# Substitutions in a helical minibinder against a Paenibacillus nucleotidyltransferase domain

The starting design was a 90-residue minibinder that laid its first helix across the strands and an adjoining helix of a nucleotidyltransferase domain-containing protein from Paenibacillus.

Target sequence: MQNIFEVAHTLVNHVRANFPEDIALIAYYGSYAQGTAAKRSDLDFFFIPATSDGYRASLQFVLEDISFDFWPISWERAERMAAFEEPQTTIIANCEILYVRSDEDCARFLKLRETTLQMSR

Starting binder: HSSSSKLIKVVLFFLFFQELMNALKEQGNDEGYEEAERMYEVFQEIVEDENDDDFSDEKIKEFAELLKDFLKKYGLDDDRFEEMLEEIEQ

A model of the two together, with the target as the first chain:
């Protein structure tokens, strides 16, 4: 079993130090967020870039058949996902938030989540 | 060694590369930046190789030593980067 909280802490510290204005939110999803993770489960993180420079924080690799993803979802894409205009709406509904840049960013995301949860039938 | 110990070290290396390339860009050091990109690509190839024997604690130490030399070459061997490499080698 991977220690996703140690990885999460490392990613958040990196973003605070190197992208303090450029990333609005970090979250994780998938089996770790659902409490169903197994020994070889993938590590699935996303972030919402606040600037074009924030996209440089993106990181993806495979190690020993475990996929690690730390990938950007723009505000515009998150809005489309919440409105069921793109696939994978469950990422918005079911993720665990690890970091927010500001209270305003947090409130914006939680509003999207409320919409998806109310409409996810 | 558990797979979670290896995973966090790999994450720390990739984050080190992001921070290193940012610092080289701030210096306007195009040569150093291109060299760091090549090292990043080599590191990623080794990490993603399906042969488990190719990525080990010994390889981690070898990469950390290469990065220490790289830091000295470009005058970036300050406390920030040194502390990151110490964490990786634990």
């Amino acid at each position: 079993m991977q220690n996703i909280f140690e990885v999460a802490h490392t990613l958040v510290n990196h973003v605070r130090a190197n992208f303090p204005e450029d990333i609005a939110l970090i979250a994780y999803y998938g089996s770790y967020a659902q409490g169903t993770a197994a020994k070889r489960s993938d590590l699935d993180f996303f972030f919402i870039p606040a600037t074009s420079d924030g996209y440089r924080a993106s990181l993806q690799f495979v190690l020993e058949d475990i996929s690690f993803d730390f990938w950007p979802i723009s505000w515009e894409r998150a809005e489309r996902m919440a409105a069921f205009e793109e696939p994978q709406t469950t990422i918005i509904a079911n993720c665990e938030i690890l970091y927010v840049r500001s209270d305003e960013d947090c409130a914006r995301f939680l509003k999207l989540r409320e919409t998806t949860l109310q409409m996810s039938r | 060694h558990s797979s979670s110990s290896k995973l966090i070290k790999v994450v720390l290396f990739f984050l080190f590369f992001q921070e290193l390339m940012n610092a080289l860009k701030e210096q306007g050091n195009d040569e150093g930046y291109e060299e760091a990109e090549r090292m990043y690509e080599v590191f990623q190839e080794i990490v993603e190789d399906e042969n488990d024997d190719d990525f080990s604690d010994e390889k981690i130490k070898e990469f950390a030593e290469l990065l220490k030399d790289f830091l000295k070459k470009y005058g970036l061997d300050d406390d920030r980067f040194e502390e990151m490499l110490e964490e990786i080698e634990q």

Binder L7, V10, V11 and F14 covered a hydrophobic patch formed by target L43, L59, F61, L63 and F68, while I8 and L15 leaned on the target helix. Polar contacts lay at either end, and V47 and E48 on the binder's second helix met the strand around target V62.

All structures and outcomes here came from comparing computer predictions, and none was measured. Each design was made from, and judged against, the best one so far, called the template.

## S4L and V11F

Binder S4 made a backbone hydrogen bond to target Q2, and V11 rested on target F61 and F68. Predicted affinity was much lower with this pair. F11 reached more of the target, including V7, T10 and L11, but binder L7 and V47 lost target L63. The ring may have wedged the surfaces apart, although S4L also cost a hydrogen bond.

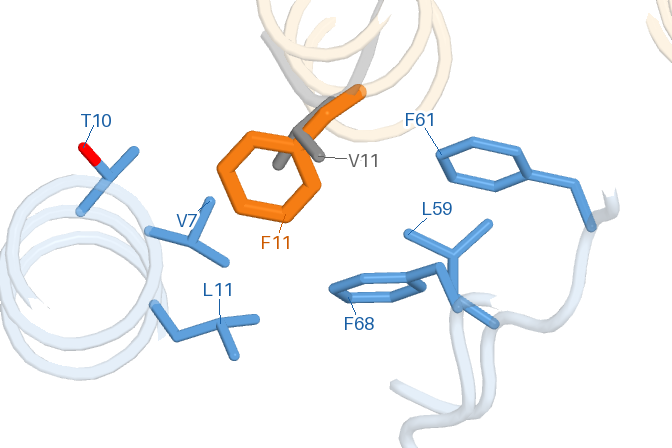
V11F near target L11, F61 and F68, with the old side chain gray, the new one orange and target residues blue. Only one of the repeated predictions is pictured each time, with dashes for its possible hydrogen bonds; the text goes by what most predictions agree on, which may be fewer bonds.

## F14V and E48L

Binder F14 lay on target L59 and F61, while E48 touched target F61 and V62 and hydrogen-bonded to the V62 backbone. The result was a far poorer predicted binder. V14 kept the same partners, but L48 only grazed the strand. Valine probably covered the patch less fully than the ring, though the two effects were not separated.

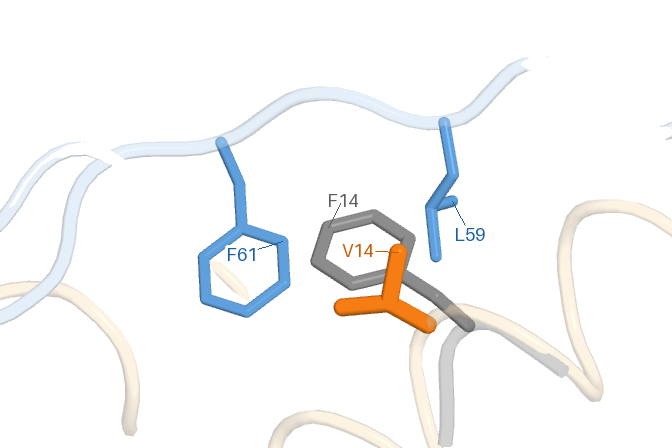
F14V beside target L59 and F61.

## K6V and L7Y

Binder K6 formed a salt bridge with target E64, and L7 sat among target Q2, L43, F61 and L63. The calculation disfavored the pair. Y7 retained those contacts and added backbone hydrogen bonds at target L63 and I66, but V6 had no charge to offer E64. The lost bridge may have outweighed those gains.

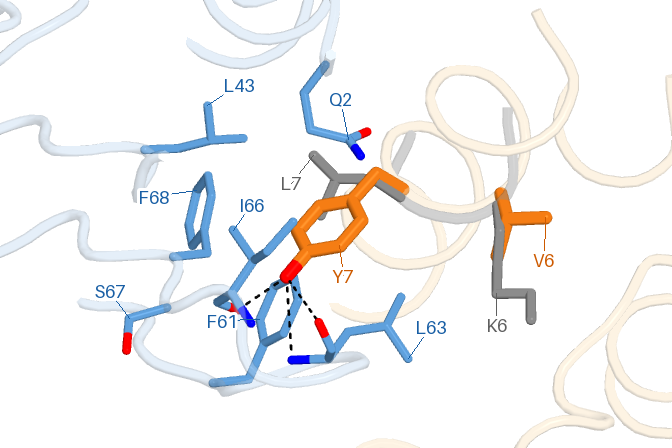
L7Y and K6V near target L43, F61, L63 and I66.

## Q44K and E48L

Binder Q44 brushed target Q60 and F61, and E48 held the backbone of target V62. Predicted affinity was about the same. K44 made no lasting contact and L48 lost the hydrogen bond, while binder E19 gained a salt bridge to target R56. Since E48L was tolerated here, F14V was the likelier cause of the earlier drop.

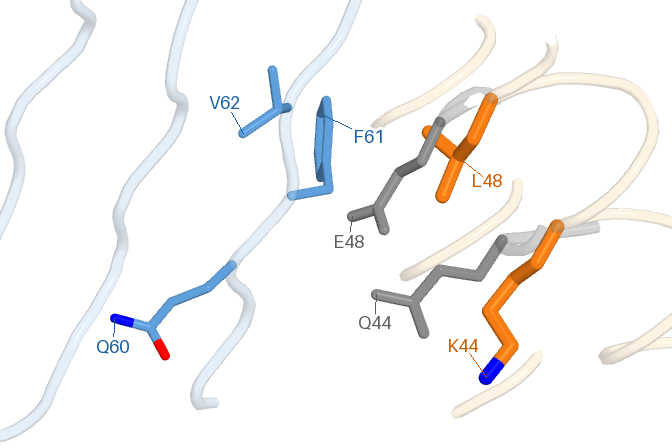
E48L and Q44K by target Q60, F61 and V62.

## L15E and F55K

Binder L15 nestled against target L11 and H14, whereas F55 had no stable target contact. This design was much less likely to bind, by the model, which could not place it reliably. Burying a charge beside target L11 would be costly, but F55K might also have disturbed the binder's own fold.

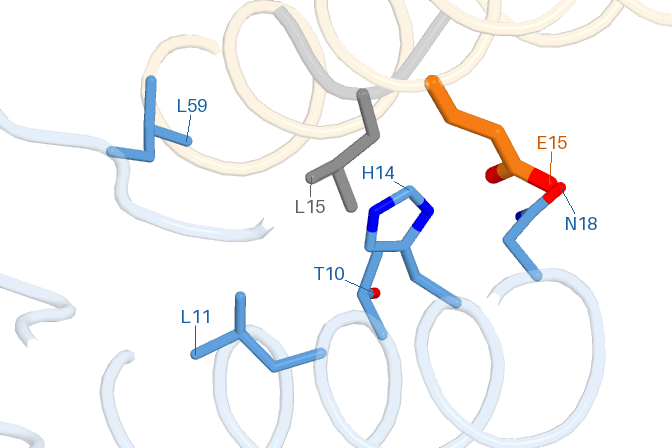
L15E near target L11, H14 and L59.

## S3D and L7G

Binder S3 skimmed target Q2 and E64, and L7 filled the space by target L43, F61 and L63. The change was computed to be strongly unfavorable. G7 gave up nearly all that packing, and D3 put a negative charge near target E64. Both the cavity and the repulsion could have contributed, and glycine also tends to weaken helices.

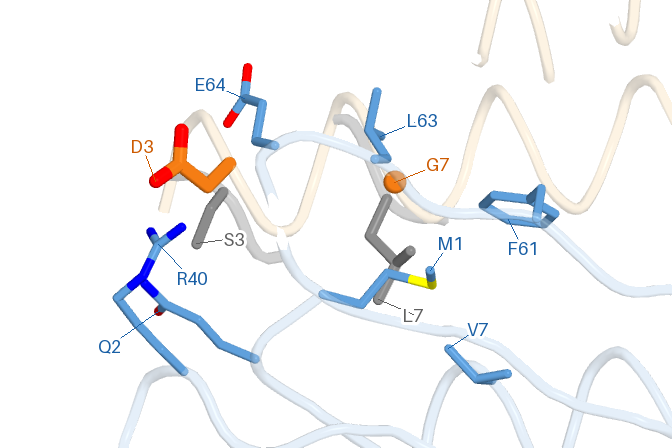
L7G and S3D near target F61, L63 and E64.

## V11A and F14Y

Binder V11 contacted target F61 and F68, and F14 contacted target L59 and F61. The calculation showed no clear preference. A11 lost F68, while Y14 kept the ring's partners. An aromatic at position 14 seemed acceptable with or without a hydroxyl, though opposing effects may have cancelled.

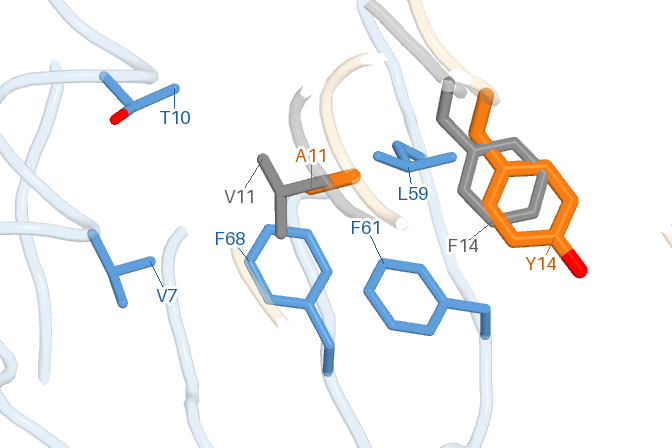
V11A and F14Y near target L59, F61 and F68.

## V11I and E19L

Binder V11 sat on target F61 and F68, and E19 hydrogen-bonded to target N18. The pair gave a better predicted binder and became the template. I11 additionally reached target V7, and L19 lay against target H14 and N18. Modestly extended hydrophobic contact was a plausible reason, but neither substitution was tested alone.

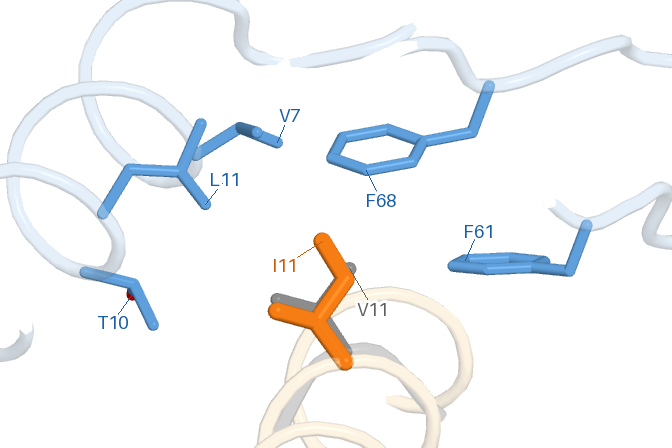
V11I among target V7, F61 and F68.

## S3K and N22H

Binder S3 lightly touched target Q2 and E64, and N22 now rested against target R56. Predicted affinity was higher, and both substitutions were carried forward. H22 stayed on R56, K3 found no regular partner, and binder R80 gained a hydrogen bond to target N18. A histidine ring can stack on arginine, and lysine might suit the nearby E64, but the contacts did not settle the cause.

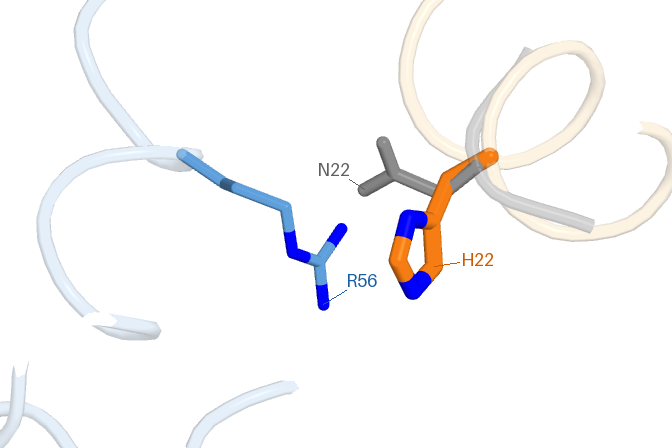
N22H beside target R56.

## L15F and F81Y

In this template, binder L15 touched target H14, and F81 made no sustained target contact. The calculation favored the pair, so it became the template. F15 spanned target L11, H14 and L59, while Y81 stayed out of the interface. The larger ring probably filled the gap between target helix and strand, though an indirect effect of Y81 remained possible.

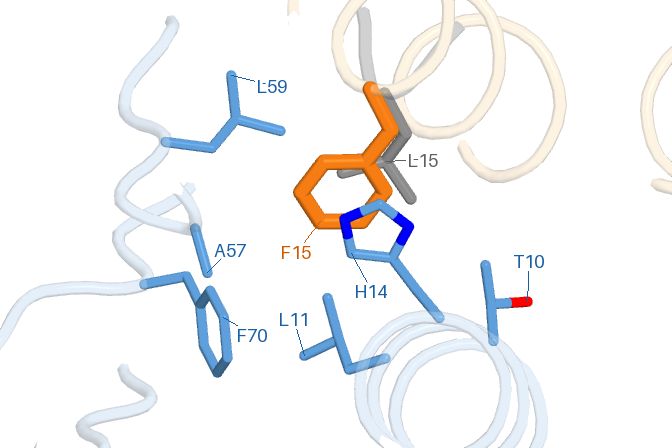
L15F among target L11, H14 and L59.

## S4T and K6L

Binder S4 no longer held the target, while K6 lay along target L63 and paired with E64. The substitutions were computed to be unfavorable. T4 remained free, L6 scarcely met either partner, and binder L7 lost target L43. As with K6V, removing the salt bridge was a likely cost.

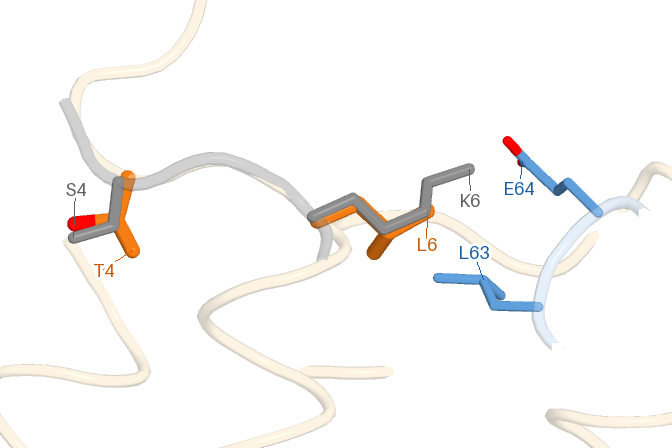
K6L and S4T near target L63 and E64.

## S4T and S5K

Neither S4 nor S5 of the binder had a consistent target partner. Predicted affinity barely moved. T4 hydrogen-bonded to target Q2 and the N3 backbone, and K5 stayed free. Bonds between exposed chain ends may gain little over bonds to water.

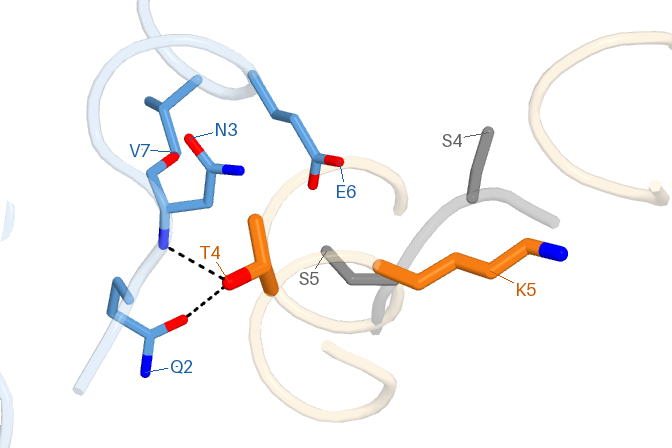
S4T and S5K near target Q2, N3 and E6, with the old binder laid onto the new pose.

## S4T and Q18R

Binder S4 was unengaged, and Q18 hydrogen-bonded to the backbone of target S58. The design was about as likely to bind as the template, by the model. T4 made no lasting contact and R18 preserved the bond, suggesting that either long hydrogen-bond donor could serve.

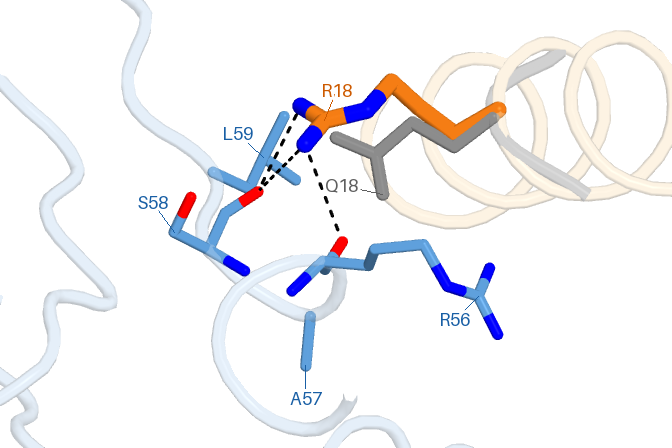
Q18R near target R56, A57 and S58.

## H1M and S4T

Binder H1 and S4 both lacked stable target contacts. The change was computed to be roughly neutral, and neither new residue engaged the target. The repeated tolerance of S4T pointed to K6L as the cause of that earlier loss.

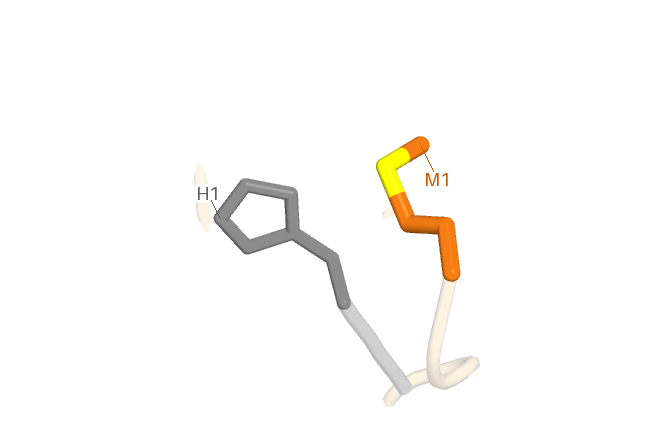
H1M, with no target residue close enough to draw.

## Q18I and E48M

Binder Q18 and E48 hydrogen-bonded to the backbone at target S58 and V62, respectively. Predicted affinity was lower after the substitutions. Both bonds vanished, M48 kept only target F61, and binder V47 lost target L63. Given the earlier tolerance of E48L, losing the donor at position 18, or both bonds together, may have mattered most.

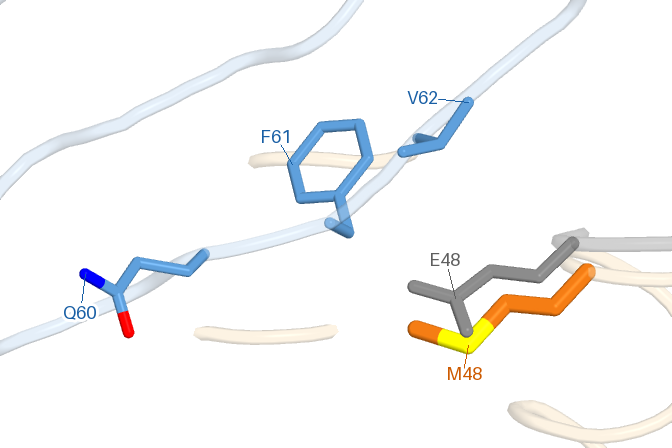
E48M near target Q60, F61 and V62.

## D52S and K59V

Binder D52 and K59 had no regular contact with the target. The calculation was essentially indifferent to replacing them. S52 and V59 likewise stayed clear, which probably explained the small effect.

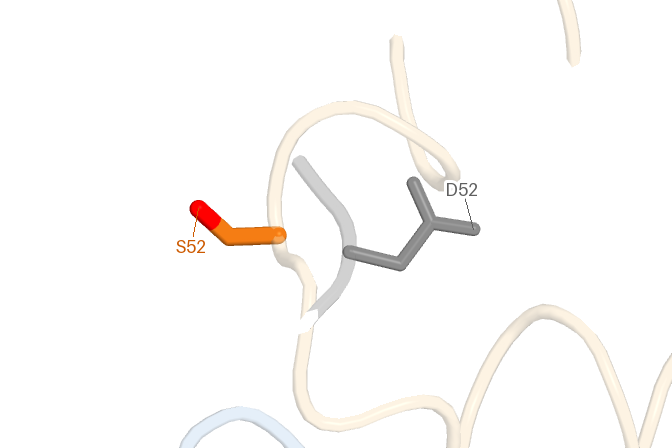
D52S, with no target residue close enough to draw.

## I11A and V47A

Binder I11 pressed on target F61 and F68, and V47 on target L63. Trimming both made a poorer predicted binder. A11 lost F68, A47 hardly reached L63, and binder E48 lost its backbone bond. Alanine at position 11 had been tolerated alongside F14Y, so the cost may have come from V47A or from thinning both sites in this template.

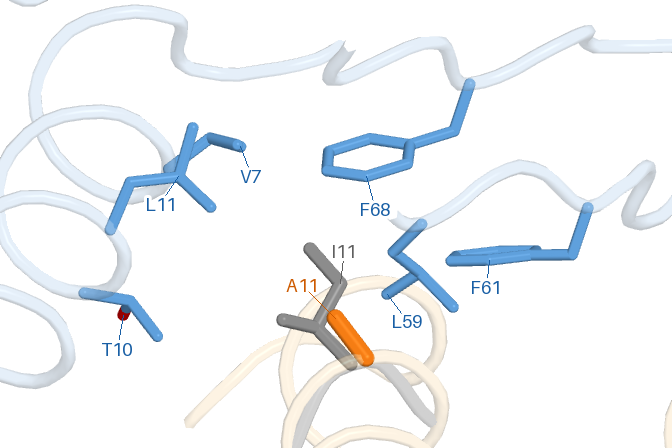
I11A near target F61 and F68.

## V10P and F15W

Binder V10 touched target F61 and L63, and F15 touched target L11, H14 and L59. The model made this design less likely to bind. W15 added target T10, F70 and a hydrogen bond to the A57 backbone, but P10 lost L63. Proline probably strained the main binding helix, leaving the value of tryptophan unresolved.

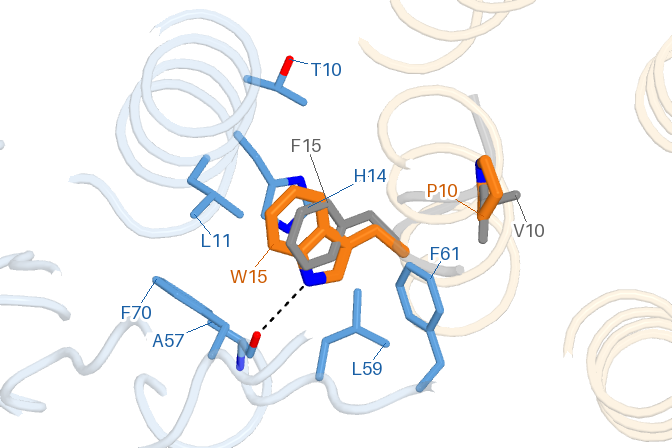
F15W and V10P near target L11, H14, F61 and F70.

## The resulting design

The best design overall carried S3K, V11I, L15F, E19L, N22H and F81Y. It was a far better predicted binder than the start, with a confidently modelled interface.

Final binder: HSKSSKLIKVILFFFFFQLLMHALKEQGNDEGYEEAERMYEVFQEIVEDENDDDFSDEKIKEFAELLKDFLKKYGLDDDRYEEMLEEIEQ

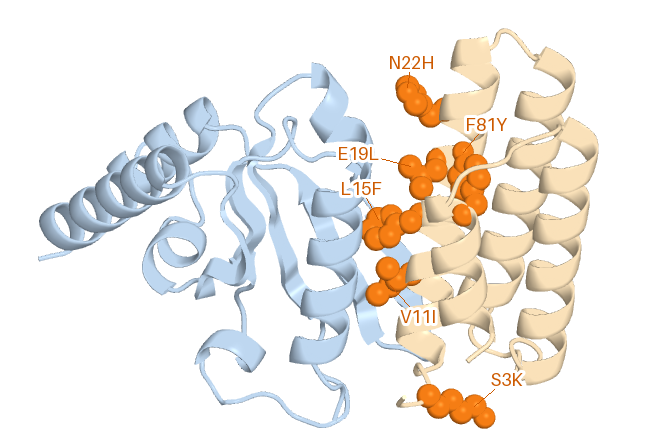
The final complex, with the target pale blue, the binder pale orange and side chains that differ from the start as orange spheres.

## What this target wants

The predictions favored a continuous hydrophobic helix face over target L59, F61, L63 and F68. That meant leucine at binder position 7, valine at 10, a medium aliphatic such as isoleucine at 11 and an aromatic at 14, supported by V47. Toward the target helix, the favored designs had phenylalanine at 15 and leucine at 19.

At the rim, the predictions favored lysine at binder position 6 for target E64, a hydrogen-bond donor at 18 for the target S58 backbone, and possibly histidine at 22 against target R56. Binder positions 1, 5, 52 and 59 tolerated the changes tried.

Because substitutions came in pairs, the warnings are inferences. The calculation disfavored designs with glycine or proline in the binding helix, phenylalanine at 11, valine at 14, glutamate at 15, or an acid near target E64. Added contacts alone did not reliably raise predicted affinity.